Biochemist: The target is the C-terminal domain-containing protein Tdi1 from Chitinophaga, a type VI secretion immunity protein, and the binder is a 71-residue minibinder. How does the starting design sit?
Target sequence: MEKFLTVHPEWKTYAEDIQIPAGAAVPPDMRETLQGRKVTGYNKGFVTLVNPVDYNDVLELWNLPPKQCFPFLKFAFGQLIFFHDTKFRIMDPVINVVEIIGDDDDFNYIMNDLVIDEGMLIDNLLMDLYQQTVDTLGAPELDECYAFVPALAMGGDKDINNIQRVKYKEQLIILSQL
Starting binder sequence: QSVEEIKKSRLKLKLAIELNQLKREKNLTDEEVEELKSKAFKLVDESDVDEDEIKAFLYKYAPEIIEAFNR

This is the structural model for those sequences.
């Protein structure tokens, strides 16, 4: 995680532990790196190492099998990176996609190359919009995210004046119905 | 406009995934990948291209940029 920390410095450690289920079919390096760590916010709350079992309801909203999907990164705008069925994937609720982002040997690549990539950060993960708004809106809590209101799918604009801090599950319920 | 924004954002996500895969396959530096991204993202923003056109762009330009960098 060395390159990760240069872009996403440690910000806040939560009391909750990361517990990957014992039977989870995740890569060994992912399990070794994450198991027993604290849920931790980075980059003023832009990205969080999360406990996968906390996201079963969110995964179900996106028609993902919760017992077979193991999230470990959540971004401020609600994007969730998870491992499922030999692939690393991203669920992006802002643009309503689930995409494969890597094979089962790509954990270190995802952590140290993909999620620090400037294009990915600005155009997909919306880091510049987060940086412009976090001092005003405050970092989202673990059960919160940033969202465009109205949603892009409903005709909303990708504008800092349309960003609100919302309850994550409630927002994803809305977005899943669009 | 919002449908177009979603389409462009989806193409940029695919582009970021593909360029980072090329970086890994070719041992590119961050600077090499950034140059490719700048050209490709500009293409997505300024024109109505689809995924296949983006992939053709990447395959067309990747070898030339890698060769120039290796000199």
């Amino acid at each position: 995680m060395e390159k990760f920390l240069t872009v996403h410095p440690e910000w806040k450690t939560y009391a909750e532990d990361i517990q990957i289920p014992a039977g989870a079919a995740v890569p060994p390096d992912m399990r070794e790196t994450l198991q027993g760590r604290k849920v931790t916010g980075y980059n003023k709350g832009f990205v969080t190492l999360v406990n996968p079992v906390d996201y079963n309801d969110v995964l179900e909203l996106w028609n993902l099998p919760p017992k077979q999907c193991f999230p470990f990164l959540k971004f401020a705008f609600g994007q969730l990176i998870f491992f499922h069925d030999t692939k690393f994937r991203i669920m992006d609720p802002v643009i309503n996609v689930v995409e494969i982002i890597g094979d089962d040997d790509d954990f270190n690549y995802i952590m140290n190359d993909l999620v620090i990539d400037e294009g990915m950060l600005i155009d997909n993960l919306l880091m510049d919009l987060y940086q412009q708004t976090v001092d005003t809106l405050g970092a989202p809590e673990l059960d919160e995210c940033y969202a465009f209101v109205p949603a892009l799918a409903m005709g909303g604009d990708k504008d800092i004046n349309n960003i609100q801090r919302v309850k994550y599950k409630e927002q994803l319920i809305i977005l899943s119905q669009l | 406009q919002s449908v177009e924004e979603i389409k462009k954002s989806r193409l940029k996500l695919k582009l970021a995934i593909e360029l980072n895969q090329l970086k890994r396959e070719k041992n590119l530096t961050d600077e090499e990948v950034e140059e490719l991204k700048s050209k490709a993202f500009k293409l997505v923003d300024e024109s109505d291209v689809d995924e296949d056109e983006i992939k053709a762009f990447l395959y067309k330009y990747a070898p030339e940029i890698i060769e120039a960098f290796n000199r």

Structural biologist: Every structure and every verdict on binding here comes from computation; none was measured. In the model, the binder's helix 1 does most of the work. Near its start, S2 and I6 meet target loop residues L152, A153 and G155. Further along, R10, L13 and I17 lie over I95, V97, E99 and I101, with L13 also reaching M120 and N124. N20 and R24 face Y109, L114 and the acids D106 and D117. Helix 2 adds K37 and F41, near D117, G119 and D123.

Biochemist: Take S2→M + N20→D, both on helix 1. Characterise their effect on binding to the target.

Structural biologist: Unfavourable: binding is predicted to suffer, so the parent stays. In the parent, S2 hydrogen-bonds to the backbone of L152, and N20 sits against Y109, L114 and D117. The mutant has no reliable modelled pose. One plausible inference is that D20 brings negative charge towards D117, but the pair doesn't separate the two replacements.

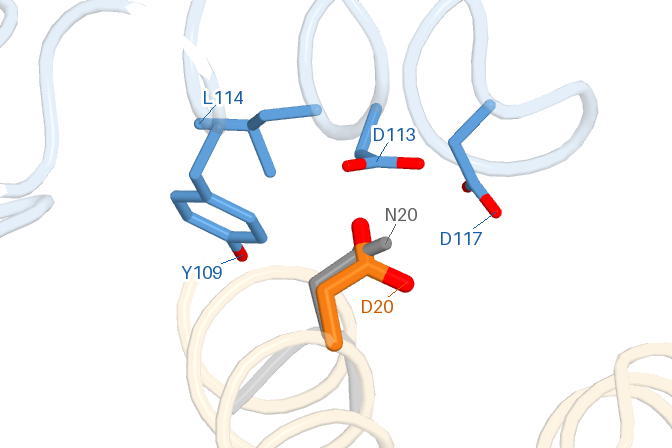
Close-up of N20→D, with the old side chain in gray, the new one in orange and target residues Y109, D113, L114 and D117 in blue. Dashes in these pictures mark polar contacts in a single prediction; the text goes by what most predictions agree on, which may be fewer bonds.

Biochemist: Does the L13→I + Q21→P mutant represent an improvement in binding? L13 is central on helix 1; Q21 is two turns further on.

Structural biologist: No, a regression, and a large one by prediction. The parent's L13 fills a space between I90, E99, M120 and N124, while Q21 only grazes Y109. The mutant's placement can't be trusted, so new contacts can't be read. Proline inside a helix usually disrupts it, which probably matters here, though L13→I may contribute. The parent is unchanged.

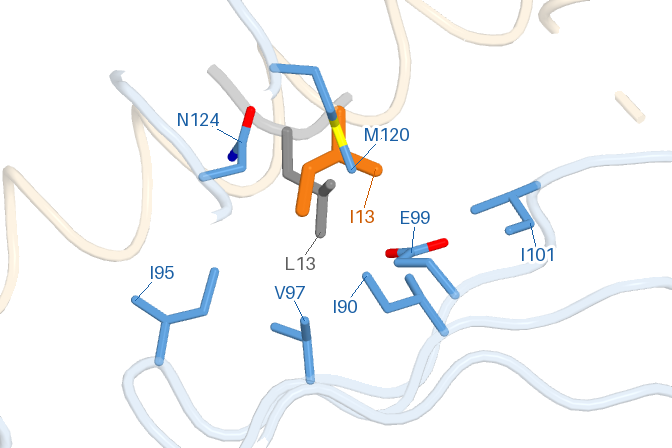
Close-up of L13→I beside target residues I90, I95, V97, E99, I101, M120 and N124.

Biochemist: Compared with the parent, has Q1→Y + K23→Q improved binding? Q1 is in the loop before helix 1, and K23 is near that helix's far end.

Structural biologist: No, binding is predicted to decline. Q1 has no lasting contact with the target, whereas K23 forms a salt bridge with D113. Neutral glutamine cannot keep that charge pairing, a likely part of the loss. The mutant's pose is too uncertain to show what Y1 does. The parent stays.

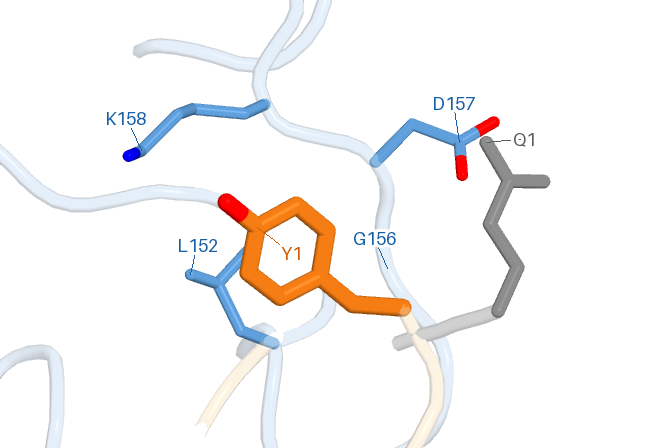
Close-up of Q1→Y, with the mutant laid onto the earlier design's pose and target residues L152, G156, D157 and K158 drawn.

Biochemist: Next, S2→P + K14→F + N20→L, all on helix 1. K14 pairs with E99 in the parent. Characterise the effect.

Structural biologist: Favourable: binding is predicted to improve, and this mutant becomes the parent. P2 rests on G155 without the old hydrogen bond to L152. F14 gives up the salt bridge and only brushes E99. L20 lies against L114 and D117, and Q21 gains a hydrogen bond to the backbone of I101. K12 loses its salt bridge with D123, and S9 its hydrogen bond to K158. A greasy side chain beside L114 is a reasonable explanation, but the three replacements arrive together.

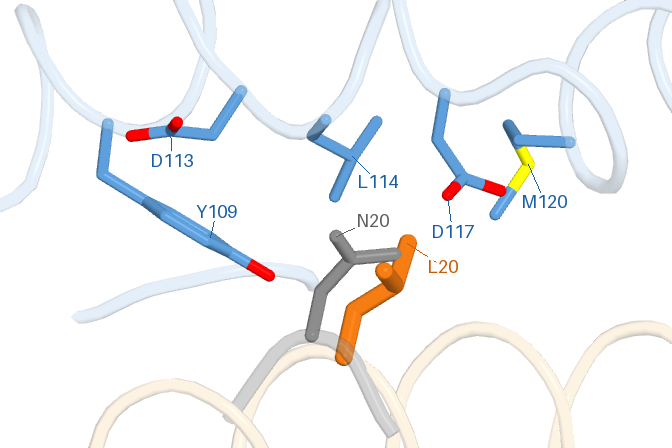
Close-up of N20→L beside target residues Y109, D113, L114, D117 and M120.

Biochemist: Does R10→Q + F14→K represent an improvement? The second replacement restores the starting lysine.

Structural biologist: No, a marked regression in the predictions. R10 hydrogen-bonds to the backbone of I95 and N96 and covers I95 and V97; F14 has only slight contact with E99. With no dependable pose for the mutant, the contacts don't explain the drop or say which replacement causes it. The parent holds.

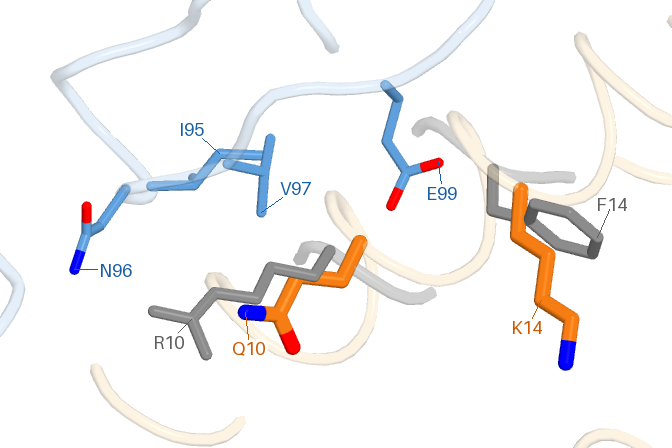
Close-up of R10→Q and F14→K beside target residues I95, N96, V97 and E99.

Biochemist: Against the parent, does P2→I + Q21→I bind better?

Structural biologist: No, predicted binding falls sharply. P2 touches G155, and Q21 hydrogen-bonds to the backbone of I101. Isoleucine's side chain cannot make that hydrogen bond, which may account for some of the fall. The model finds no trustworthy pose, and the share due to P2→I is unknown. The parent is kept.

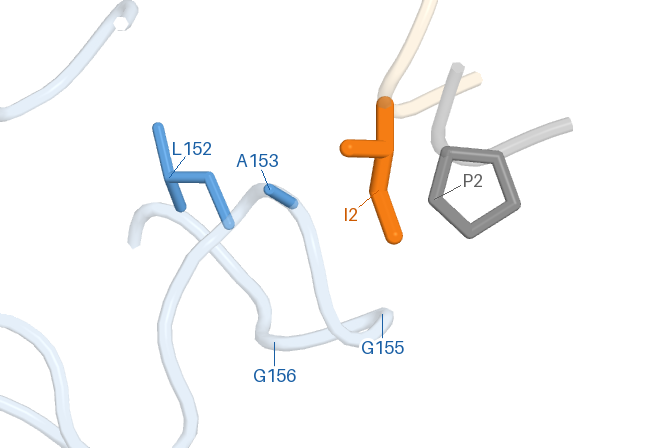
Close-up of P2→I beside target residues L152, A153, G155 and G156.

Biochemist: What is the effect of P2→S + L20→M? Position 2 returns to its starting serine, and position 20 swaps one greasy side chain for a more flexible one.

Structural biologist: Unfavourable: binding is predicted to suffer badly. The parent's P2 meets G155, and its L20 meets L114 and D117. The mutant has no settled pose, so the contacts can't explain the result or divide the blame. The parent remains.

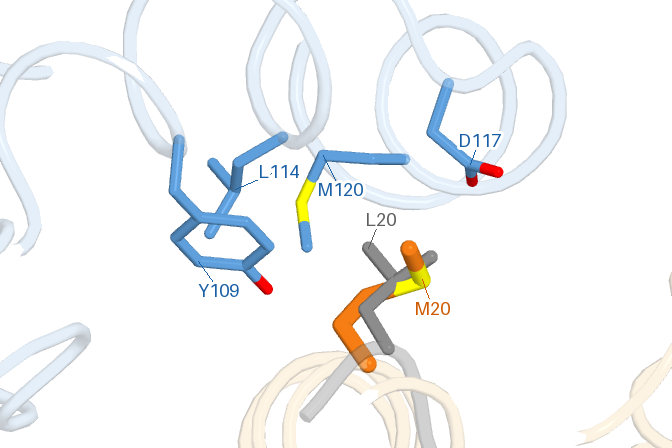
Close-up of L20→M, with the mutant laid onto the earlier design's pose and target residues Y109, L114, D117 and M120 drawn.

Biochemist: Is S9→E + A16→S an improvement? S9 lies against I95, and A16 lightly touches M120 and N124.

Structural biologist: Yes, a predicted improvement, and the mutant becomes the parent. E9 keeps the I95 contact and adds a salt bridge with K158. S16 hydrogen-bonds to N124, while L13 loses contact with M120. Opposite charges at E9 and K158 probably help, although S16 could share the credit.

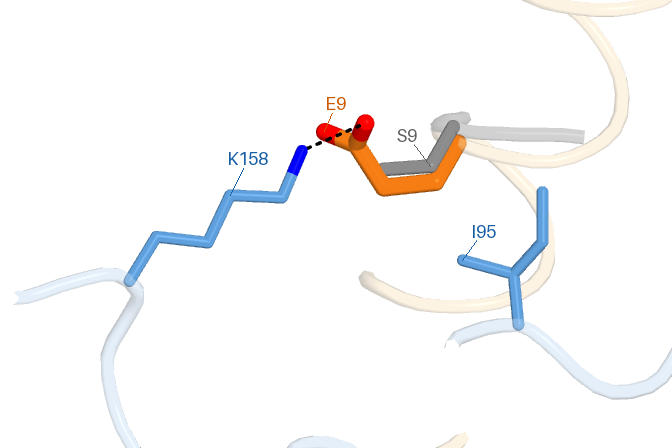
Close-up of S9→E beside target residues I95 and K158.

Biochemist: Compared with this parent, what about K12→E + L20→F + E34→L? K12 is near N124, and E34, on helix 2, is near G119.

Structural biologist: Binding is predicted to decline. E12 comes close to D123, negative against negative, a likely cost. F20 touches more of the target than L20 did, reaching Y109, D113, L114 and D117, yet the mutant is still worse overall. L34 has no steady contact, and E51 on helix 3 now sits near E99, another like-charge pair. The parent stays.

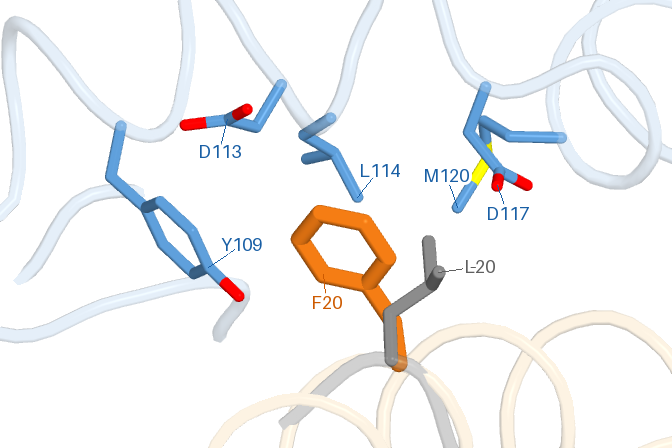
Close-up of L20→F beside target residues Y109, D113, L114, D117 and M120.

Biochemist: Characterise Q21→N + K37→R. In this parent, Q21 hydrogen-bonds to the backbone of I101, and K37 pairs with D123.

Structural biologist: Favourable: the predictions show better binding, and this becomes the parent. N21 loses the hydrogen bond and just touches Y109. R37 keeps the positive charge, pairing with D117 and covering G119. K12 gains a hydrogen bond from its backbone to N124, and S16 gains contact with M120. Keeping a positive charge among these acids makes sense, but the pair doesn't isolate either replacement.

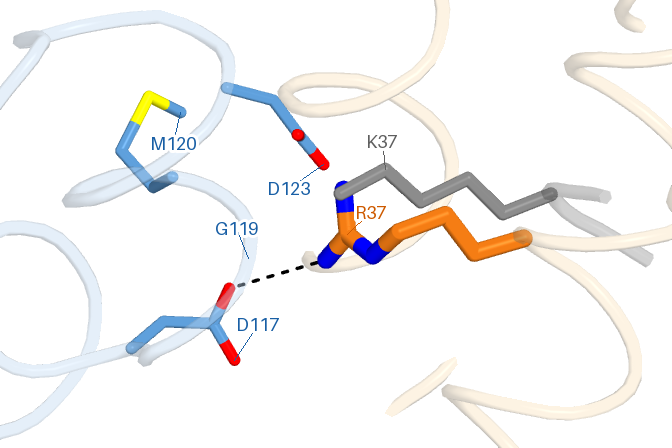
Close-up of K37→R beside target residues D117, G119, M120 and D123.

Biochemist: Does L13→F + E51→D represent an improvement? E51 is still close to E99.

Structural biologist: No, a predicted regression. F13 spreads over I90, D92, I95, V97, E99 and N124, where L13 met only I95 and N124. D51 no longer crowds E99. But R10 loses its hydrogen bond to the backbone of N96, K12 its backbone bond to N124, and S16 its contact with M120. Perhaps the larger ring displaces these neighbours. The parent is retained.

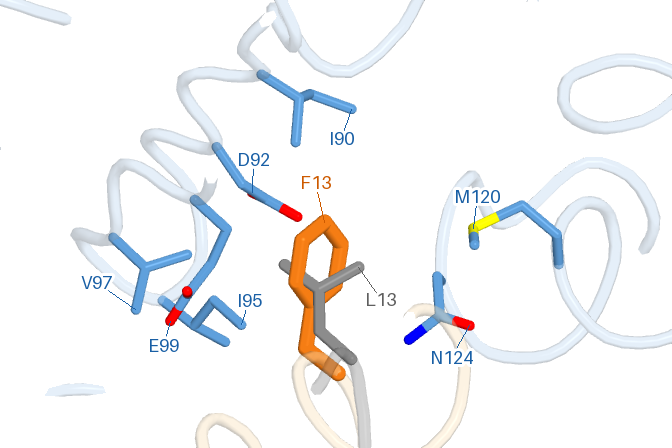
Close-up of L13→F beside target residues I90, D92, I95, V97, E99, M120 and N124.

Biochemist: Now R10→Q alone. Does it improve on the parent?

Structural biologist: Yes, binding is predicted to improve, and Q10 joins the parent. Its contacts match those of R10: hydrogen bonds to the backbone of I95 and N96, and packing against I95 and V97. They therefore don't explain the gain; they show only that the positive charge isn't needed for these contacts.

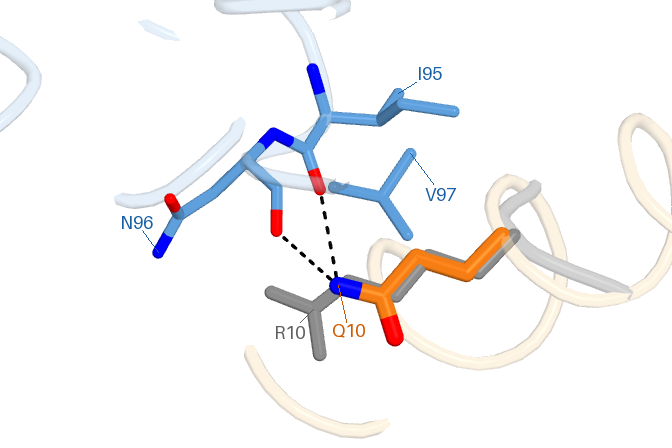
Close-up of R10→Q beside target residues I95, N96 and V97.

Biochemist: What is the effect of I6→W + L13→T + R37→S? I6 sits among I95, L152 and A153.

Structural biologist: Unfavourable: predicted binding drops heavily, and no pose is reliable. Threonine is smaller and more polar than the leucine at I95 and N124, and serine cannot replace R37's salt bridge with D117. Those losses plausibly add up, but no single replacement can be blamed. The parent stands.

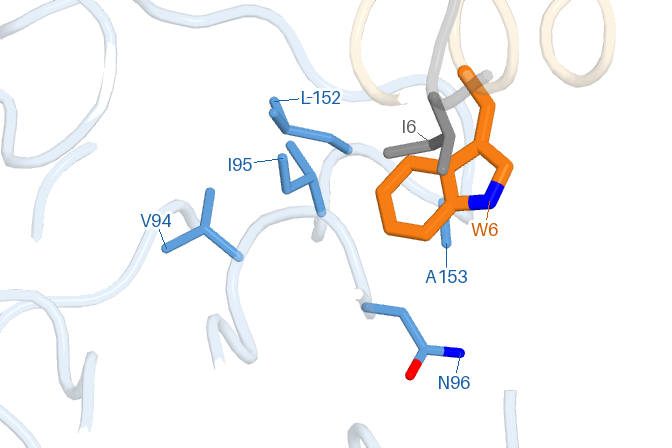
Close-up of I6→W beside target residues V94, I95, N96, L152 and A153.

Biochemist: Is R24→I, on its own, an improvement? R24 pairs with D106 and lies against Y109.

Structural biologist: No, a predicted regression. I24 still covers Y109 but cannot pair with D106, the likeliest reason for the loss. L20 and N21 gain contacts with Y109, and R37 also pairs with D123, while K12 loses its backbone bond to N124. The parent is unchanged.

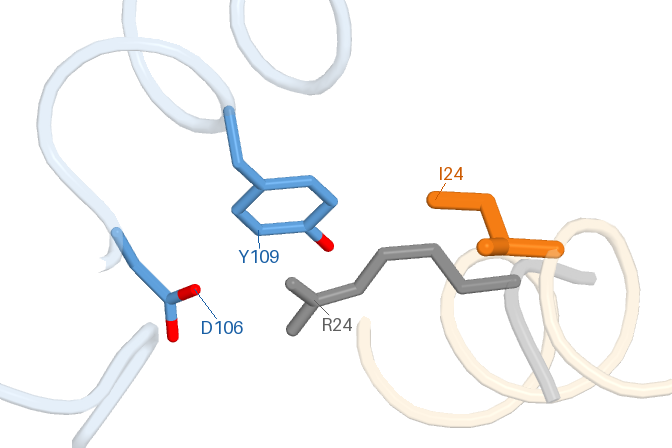
Close-up of R24→I beside target residues D106 and Y109.

Biochemist: Compared with the parent, has D30→K + A40→V improved binding? Both are on helix 2, without steady target contact.

Structural biologist: No, binding is predicted to decline, even though K30 forms a salt bridge with E118 and R37 adds one with D123. V40 still touches nothing on the target. K12 loses its backbone bond to N124, and S16 its contact with M120. Why these helix 1 contacts go is unclear. The parent stays.

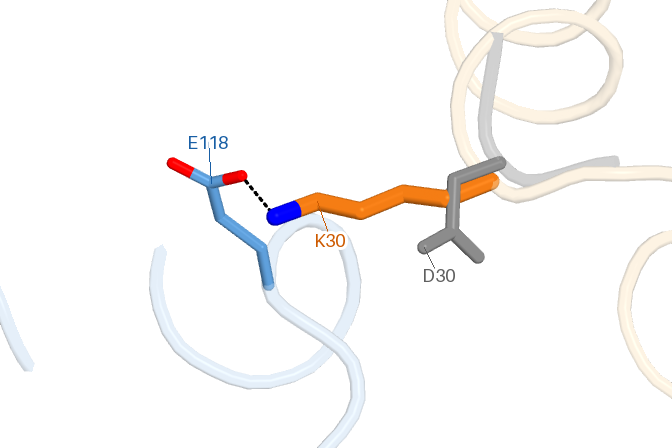
Close-up of D30→K beside target residue E118.

Biochemist: Characterise V33→A, another helix 2 position away from the target.

Structural biologist: Unfavourable: binding is predicted to suffer. Neither side chain touches the target, so the effect is presumably indirect, perhaps through weaker packing within the binder. R37 exchanges its salt bridge with D117 for one with D123 and gains hydrogen bonds to N124 and the backbone of G119, but K12 loses its backbone bond to N124. The parent is kept.

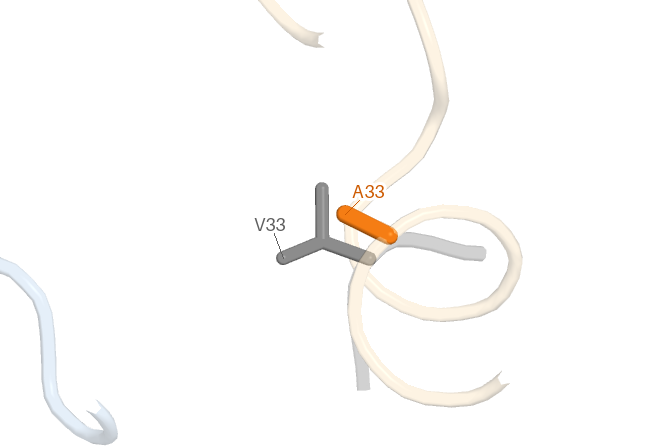
Close-up of V33→A, with no target residue close enough to be drawn.

Biochemist: Does I6→D + E9→R + L20→M represent an improvement?

Structural biologist: No, a severe regression by prediction, and the binder shifts on the target. D6 pairs with K158 but leaves I95, L152 and A153. R9 places positive charge near K158, though it also reaches D123. M20 moves to I100, I101 and G102, and Q10 loses both backbone hydrogen bonds. Swapping a greasy contact for charge at position 6 may hurt, but the three changes can't be separated. The parent stays.

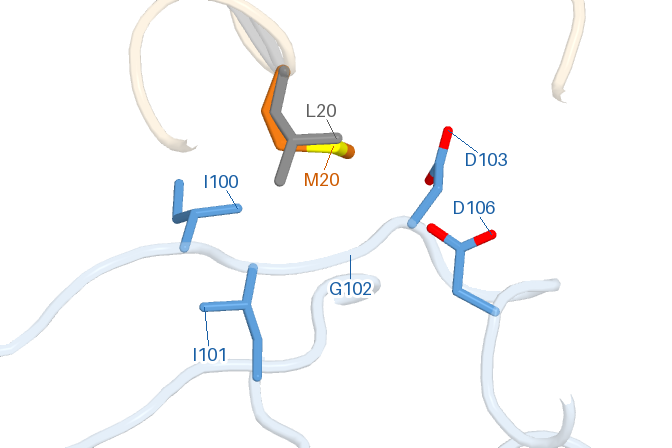
Close-up of L20→M, with the old binder laid onto the new pose and target residues I100, I101, G102, D103 and D106 drawn.

Biochemist: Which design is best overall?

Structural biologist: The parent carrying S2→P, S9→E, R10→Q, K14→F, A16→S, N20→L, Q21→N and K37→R. It is predicted to bind far better than the start, with a confident modelled interface.
Final binder sequence: QPVEEIKKEQLKLFLSIELLNLKREKNLTDEEVEELRSKAFKLVDESDVDEDEIKAFLYKYAPEIIEAFNR

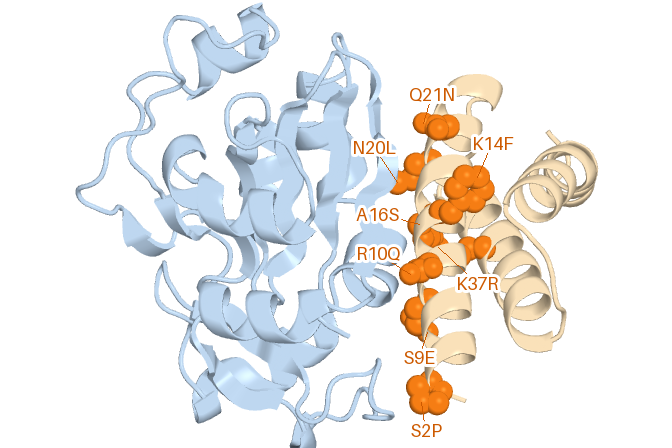
The whole final complex, with the target in pale blue, the binder in pale orange and the side chains that differ from the start as orange spheres.

Biochemist: So what does this target want from a binder?

Structural biologist: The predictions favour a mostly greasy helix 1 with charges placed to match. I6 belongs against I95, L152 and A153, and L13 against I95 and N124; every mutant changing either is worse, though always alongside other replacements. Leucine is the best-supported choice at position 20, by L114 and D117, since aspartate, methionine and phenylalanine appear only in losing combinations.

For polar contacts, Q10 suits the backbone of I95 and N96, and its advantage over arginine is isolated. E9 suits K158, and S16 suits N124, but those two arrive together. R24 is worth keeping for D106, also on isolated evidence, and R37 appears useful near D117.

Avoid adding acids beside D117 or D123, and be wary of proline or isoleucine at position 21. More contact isn't enough: phenylalanine at 13 or 20 touches more target residues in mutants that still lose. Nor is a position free to change because it faces away, as V33→A shows.